Scientist: The binder covers a surface made mostly of loops on a bacterial CoA binding protein. Here is the target: MTTIAIAFDEAAWIDWTLDRPRRIAVVGLSNREDRDSYKASLYLHESGYEIVPVNPGYSSVMGLKCYPSLHDVPGAVDIVNLFQRPDRVPASVEAAIVLQPKLIWMQLDIVHKQAADQARKAGIGVVMDRCIKIEHQKKLAN

And here is the starting binder, a 64-residue minibinder: NKVYSKEELNIILEYIRSLFEYAPPSETFEIVQELRKIYGDDAIDYVLDYVEDGGDEIELDFNQ

Predicted structure:
Amino acid sequence: MTTIAIAFDEAAWIDWTLDRPRRIAVVGLSNREDRDSYKASLYLHESGYEIVPVNPGYSSVMGLKCYPSLHDVPGAVDIVNLFQRPDRVPASVEAAIVLQPKLIWMQLDIVHKQAADQARKAGIGVVMDRCIKIEHQKKLAN
Amino acid sequence: NKVYSKEELNIILEYIRSLFEYAPPSETFEIVQELRKIYGDDAIDYVLDYVEDGGDEIELDFNQ
């Protein structure tokens, strides 16, 4: 029921993300192994998450097929994870709303309050300014 | 042995940023593939890292 998703706050969305593997479309995923987007996505992939790279600059990332846009991603995703500068976030949120994920997660140092409000009005959870890898590691340490 | 100045790389970067922002993604993909033929994959991968990197400019020359 969508009513439960509306009741979630940021901490609950973080717990939901971490309690079991999810299918995550990662927008702005770099093909360079030393970049945070690659490191975080590889960490989650190795932890059992299904990673779907989205970046019009690449045909593949991490040995996985990379799609030019969210509209090109086959099937449903649980989470749209954004590694984009804040001025690019509104367009990606508009595309994500069409895809209807449960959650949009803007990575560390990525904040866009207006786009987050748009997503929430469409019934989609939002986490901002957090790194999924860091949160996953914190949970395991406890 | 390709060498590109940070000035040259930032021109390419601004072009790619405009594509990501205003062009259809499939057209962006095709144009980036043509840029790879001209400048090489390593230089273009280097530039691509800045597209989403907080709006930063490239501060270092590229030597392949």
């Amino acid at each position: 029921m969508t009513t439960i998703a509306i009741a979630f706050d940021e901490a609950a969305w973080i717990d939901w993300t971490l309690d079991r593997p999810r299918r995550i479309a990662v927008v702005g995923l770099s093909n360079r192994e030393d970049r945070d987007s690659y490191k975080a996505s590889l960490y989650l992939h190795e932890s059992g998450y299904e990673i779907v790279p989205v970046n019009p600059g690449y045909s593949s990332v991490m040995g996985l097929k990379c799609y030019p846009s969210l509209h090109d991603v086959p099937g449903a995703v649980d989470i749209v994870n954004l590694f984009q500068r804040p001025d690019r976030v509104p367009a990606s949120v508009e595309a994500a709303i069409v895809l209807q994920p449960k959650l949009i997660w803007m990575q560390l140092d990525i904040v866009h309050k207006q786009a987050a409000d748009q997503a929430r009005k469409a019934g989609i959870g939002v986490v901002m300014d957090r790194c999924i890898k860091i949160e996953h590691q914190k949970k395991l340490a406890n | 042995n390709k060498v590109y100045s940070k000035e040259e790389l930032n021109i390419i970067l601004e072009y790619i940023r405009s594509l990501f922002e205003y062009a259809p993604p499939s057209e962006t993909f095709e144009i980036v593939q043509e840029l790879r033929k001209i400048y090489g994959d390593d230089a273009i991968d280097y530039v691509l890292d800045y597209v989403e990197d907080g709006g930063d400019e490239i501060e270092l020359d590229f030597n392949q």

What does that surface offer?

Colleague: One loop presents the target's Pro56, Gly57, Tyr58 and Ser59, with Pro68 nearby. Arg32, Arg35, Arg85 and Arg88 supply positive charge. All the structures and binding outcomes here are computed from models, not measured.

Scientist: Start with Tyr46→Lys in the binder's third helix, where the tyrosine grazes the target's Arg32. Would that design outcompete the starting sequence?

Colleague: Plausibly not; they look evenly matched. The lysine makes no lasting contact, and the tyrosine probably contributes little. The starting sequence remains the parent sequence, the one we build on.

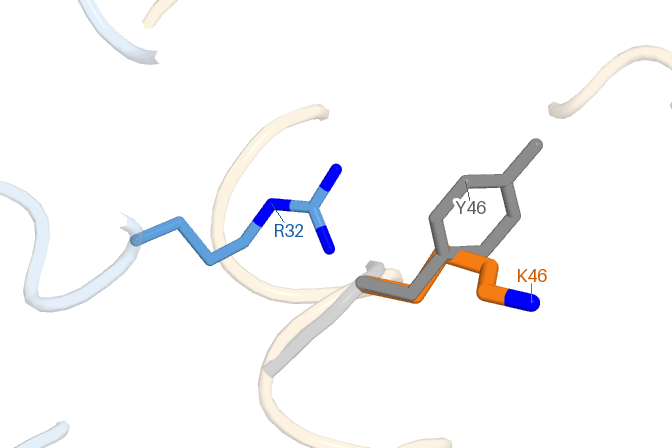
Tyr46→Lys beside the target's Arg32, with the old side chain in gray, the new one in orange and the target in blue. These views use one predicted model apiece and draw its polar contacts as dashes; the text goes by what most predictions agree on, which may be fewer bonds.

Scientist: Leu48, in the same helix, rests against the target's Gly57 and Tyr58. What would you anticipate from Leu48→Ser?

Colleague: A predicted decline. The model finds no reliable binding arrangement, perhaps because a small, polar serine cannot replace leucine's hydrophobic cover over that loop.

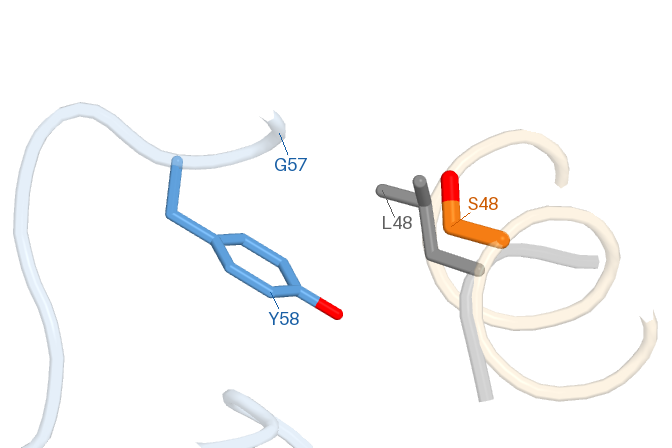
Leu48→Ser with the target's Gly57 and Tyr58.

Scientist: Glu52, also in the third helix, has a salt bridge to the target's Arg88 and a backbone hydrogen bond with Arg85. True or false: Glu52→Asn is predicted to bind less tightly than the parent sequence.

Colleague: False; predicted binding is roughly equal. Asparagine only brushes the target's Gly28, Phe83 and Arg85, so the glutamate's bonds seem to bring little net benefit. We keep the parent sequence.

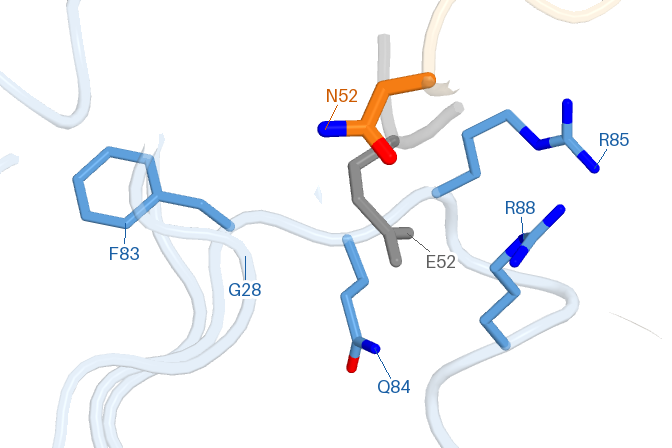
Glu52→Asn among the target's Gly28, Phe83, Arg85 and Arg88.

Scientist: Glu21, in the first helix, has no persistent contact with the target. Does Glu21→Pro leave binding intact?

Colleague: No, it is predicted to impair binding severely, and the placement becomes uncertain. Proline lacks the backbone hydrogen that a helix uses for bonding, so it may distort the binder next to its own Phe20, which does touch the target.

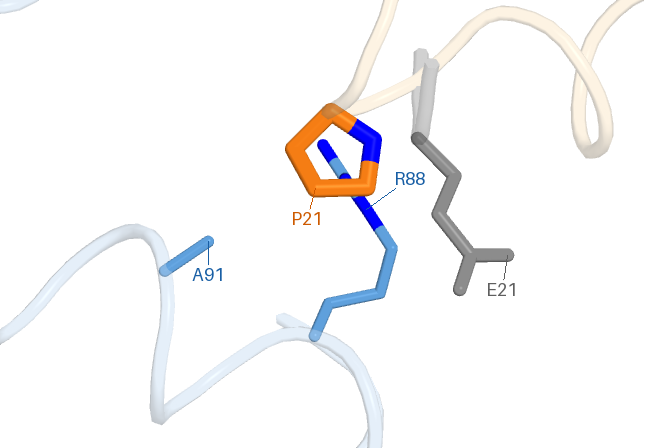
Glu21→Pro overlaid on the parent sequence's pose, near the target's Arg88 and Ala91.

Scientist: Now Phe29→His with Tyr46→Phe. Phe29, in the second helix, lies against the target's Pro56, Tyr58 and Ser59, while Tyr46 skims Arg32. Which way does predicted affinity shift?

Colleague: Upward, by prediction, and this becomes the parent sequence. His29 hydrogen-bonds to Ser59 and to the backbone of Pro56 and Tyr58, whereas Phe46 still only skims Arg32. The binder's Gln33 also gains a hydrogen bond to the target's Gly57 backbone, and its Asp45 meets Arg32 and Tyr58. A polar ring plausibly suits this loop's exposed backbone, though the substitutions come together and neither can take sole credit.

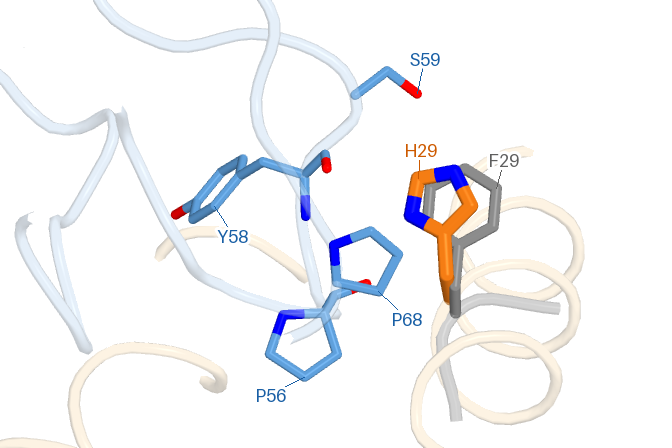
Phe29→His with the target's Pro56, Tyr58, Ser59 and Pro68.

Scientist: Next, Arg17→Lys with Glu52→Asp. Arg17, in the first helix, sits near the target's like-charged Arg85. Glu52 now touches Gly28 and bonds with Gln84, Arg85 and Arg88. Would this design outcompete the parent sequence?

Colleague: No, plausibly it would lose. Lys17 has no stable contact, and Asp52 retains only the Arg88 salt bridge. The binder's Phe20 loses Arg88, and its Asp45 loses Arg32 and Tyr58. That suggests a shifted fit, which either substitution could cause.

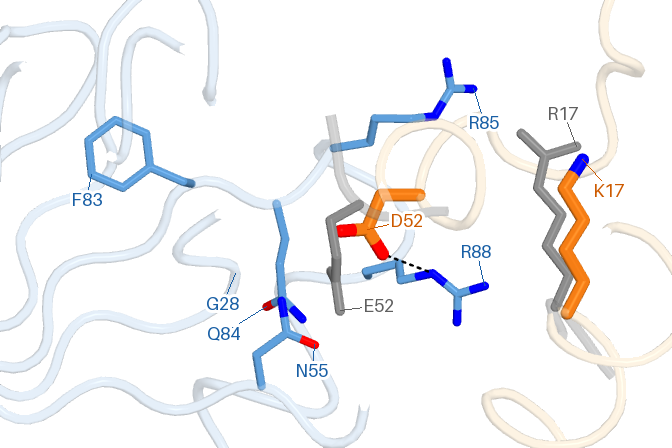
Glu52→Asp and Arg17→Lys, with target residues including Gly28, Gln84, Arg85 and Arg88.

Scientist: His29 hydrogen-bonds to the target's Pro56, Tyr58 and Ser59. What would you anticipate from His29→Val?

Colleague: A decline in predicted binding. Valine sits against Pro56 and Pro68, but its side chain cannot hydrogen-bond, and the binder's Gln33 loses its bond to Gly57 too. This supports the idea that the loop wants a polar partner here.

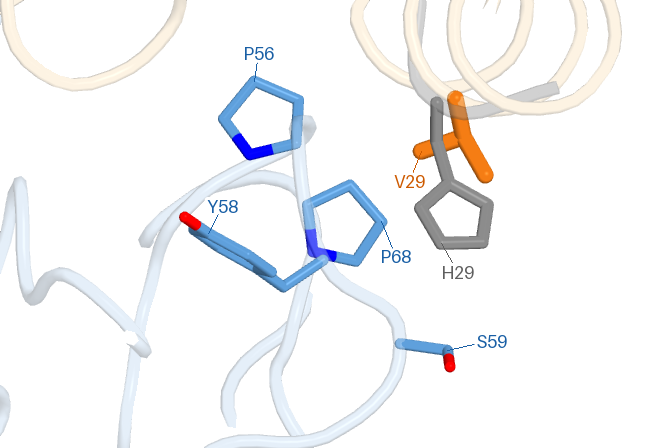
His29→Val with the target's Pro56, Tyr58, Ser59 and Pro68.

Scientist: Consider Val32→Trp with Glu52→Ile. The binder's Val32, in the second helix, contacts the target's Gly57, and Glu52 has its bonds to Gln84, Arg85 and Arg88. True or false: this design is expected to bind less tightly.

Colleague: True, far less tightly by prediction, with no dependable docked structure. Tryptophan may be too large so close to the loop, and branched isoleucine may fit poorly among polar groups. The pairing leaves the cause unresolved.

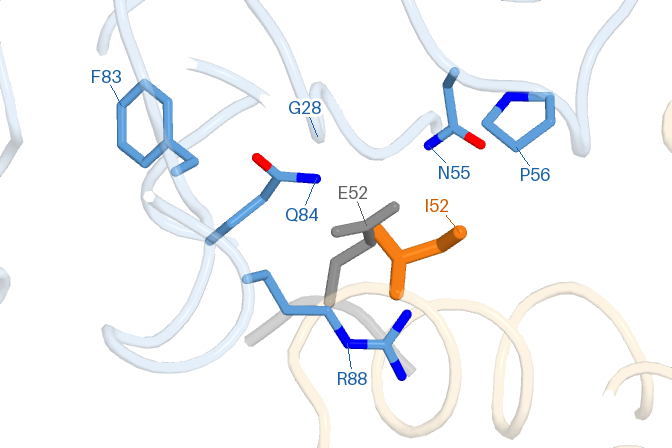
Glu52→Ile with target residues including Gly28, Phe83, Gln84 and Arg88.

Scientist: Back to Leu48, which covers the target's Gly57 and Tyr58. Does Leu48→Glu leave binding intact?

Colleague: No, modelled binding falls sharply, and the binder has no clear position. Despite the target's nearby Arg32, burying a charge here is probably costly. Serine and glutamate both point to a need for hydrophobic contact.

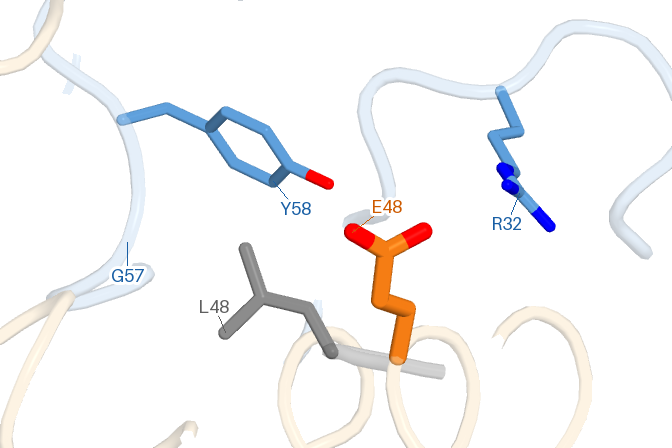
Leu48→Glu with the target's Arg32, Gly57 and Tyr58.

Scientist: Ser26, in the second helix, makes glancing contact with the target's Pro68. Which way does Ser26→Lys move computed affinity?

Colleague: Upward; predicted affinity rises. The lysine lies along Pro68 and forms a salt bridge with the target's Asp72. Its length likely lets it cover the proline while reaching a charge that serine cannot. Lys26 joins the parent sequence.

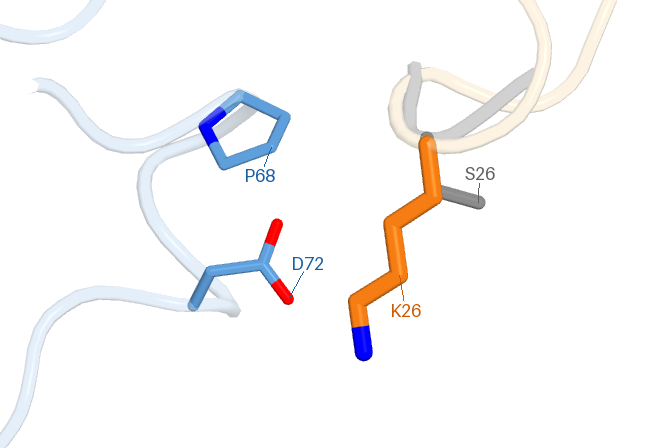
Ser26→Lys with the target's Pro68 and Asp72.

Scientist: Glu52 still touches the target's Gly28 and bonds with Gln84, Arg85 and Arg88. Would Glu52→Ala outcompete the parent sequence?

Colleague: Yes, plausibly it would, and we carry it forward. Alanine only brushes Arg35 and Arg85, but the binder's Val51 gains a backbone hydrogen bond to Arg85, and its Arg17 no longer sits close to that positive charge. A small side chain may let the helix settle better. That apparently outweighs lost salt bridges, including the binder's Asp56 with Arg85, and the approach of its Asp49 to the target's like-charged Asp34.

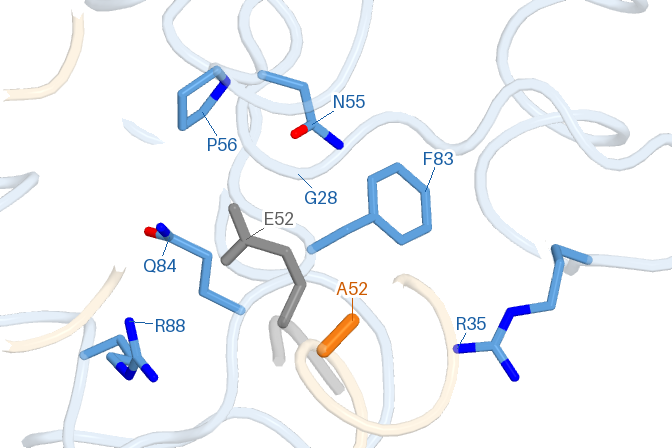
Glu52→Ala with target residues including Gly28, Arg35, Gln84 and Arg88.

Scientist: Glu21 now lightly touches the target's Arg88. What would you anticipate from Glu21→Asp?

Colleague: Essentially no predicted change, so Glu21 stays. Aspartate forms a salt bridge with Arg88, but water may compete for both charges and leave little gain. This tolerance also suggests that proline's problem here is the backbone.

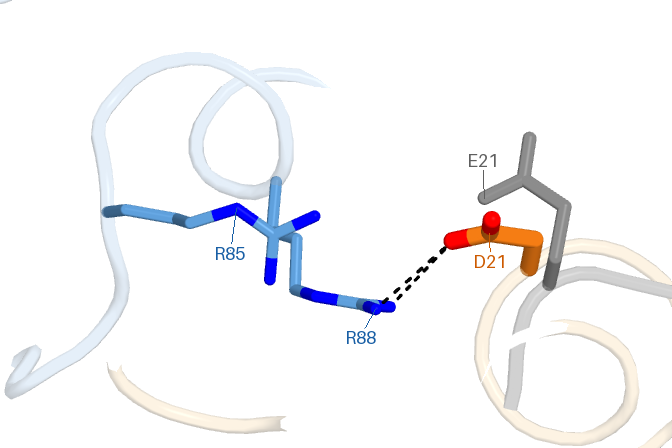
Glu21→Asp near the target's Arg85 and Arg88.

Scientist: Take Arg36→Lys with Asp53→Glu. Arg36, in the second helix, hydrogen-bonds to the target's Gly57 backbone and leans on Tyr58. Asp53, in the third, forms a salt bridge with Arg35. True or false: this design is predicted to bind less tightly.

Colleague: True, and the predicted loss is large, leaving the docking in doubt. Both charges are preserved, so geometry probably matters: lysine lacks arginine's flat bonding group, and glutamate is longer than aspartate. Either or both could be responsible.

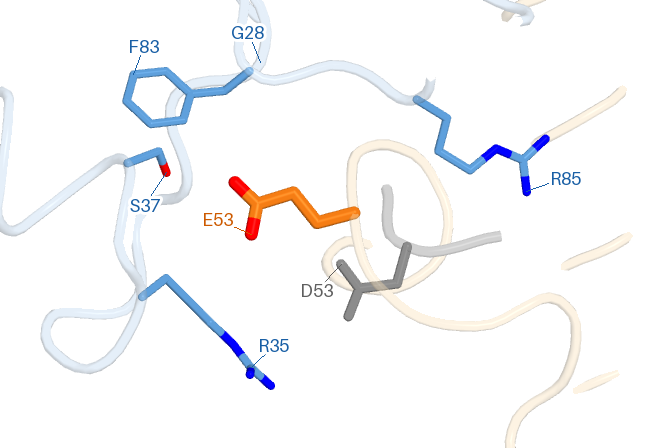
Asp53→Glu with target residues including Arg35, Ser37 and Arg85.

Scientist: Gly55, in a binder loop, has no regular contact with the target. Does Gly55→Phe leave binding intact?

Colleague: Yes, essentially untouched in the prediction. The binder's Ala52 gains a backbone hydrogen bond to the target's Arg85, but the ring finds no partner, which probably explains why its bulk matters little. Gly55 stays.

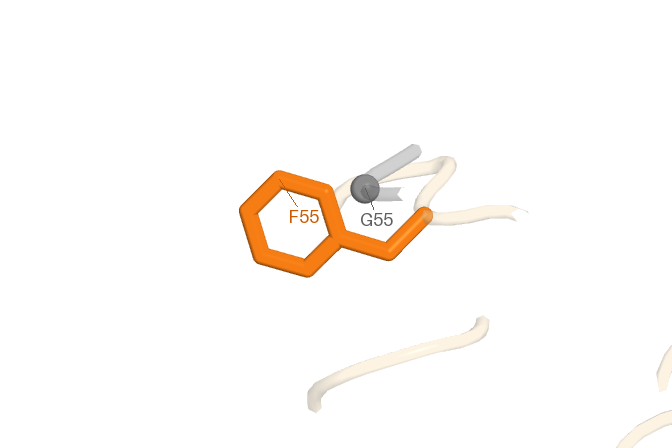
Gly55→Phe, with no target residue close enough to be drawn.

Scientist: Ala52 just reaches the target's Arg35 and Arg85. In which direction does Ala52→Tyr shift modelled affinity?

Colleague: Downward; predicted affinity drops. Tyrosine presses against Gly28, Gln84 and Arg88, yet the binder's Val51 loses its backbone bond to Arg85, and its Arg17 is near that charge again. The ring seems to undo the fit that alanine allows.

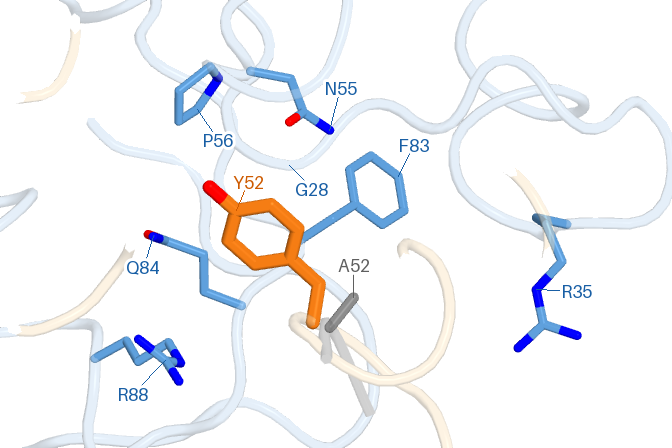
Ala52→Tyr with target residues including Gly28, Arg35, Gln84 and Arg88.

Scientist: What about Gln33→Asn with Gly54→Ser? Gln33, in the second helix, hydrogen-bonds to the target's Gly57 backbone, and Gly54, in a loop, grazes Arg85. Would this design outcompete the parent sequence?

Colleague: No, it would plausibly lose by a wide margin. Asn33 merely brushes Ser59, while Ser54 rests on Arg85. The binder's Arg36 and Asp45 both lose Tyr58, and Asp45 also loses Arg32. Asparagine may be too short to reach Gly57, or serine may strain a turn that needs glycine; the two effects cannot be separated.

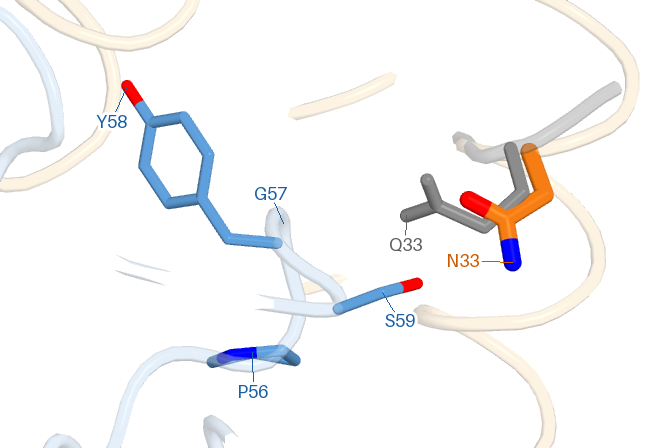
Gln33→Asn with the target's Pro56, Gly57, Tyr58 and Ser59.

Scientist: Which design comes out best overall?

Colleague: The one combining Ser26→Lys, Phe29→His, Tyr46→Phe and Glu52→Ala. It is predicted to bind far better than the starting binder, with a confidently modelled interface. Its sequence is: NKVYSKEELNIILEYIRSLFEYAPPKETHEIVQELRKIYGDDAIDFVLDYVADGGDEIELDFNQ

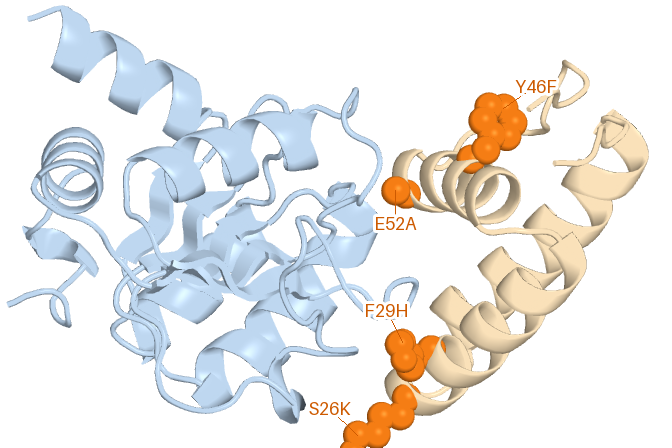
The whole final complex, with the target in pale blue, the binder in pale orange and the side chains that differ from the start as orange spheres.

Scientist: So what does this target want from a binder?

Colleague: The predictions favor both hydrophobic cover and hydrogen bonds for the target's loop from Pro56 to Ser59. On the binder, that means a hydrophobic Leu48 and a polar ring at His29. A long, positive Lys26 reaches the target's Asp72, and a small Ala52 suits the approach to Arg85. The binder's Val32, Gln33 and Arg36 also meet Gly57, while its Asp49 and Asp53 pair with the target's Arg35. These look worth keeping, although none is changed on its own.

The predictions argue against serine or glutamate at binder position 48, valine at 29, a bulky ring at 52 and proline at 21. They also call for caution with seemingly conservative swaps at the interface, and show that an extra contact or salt bridge does not always raise predicted affinity.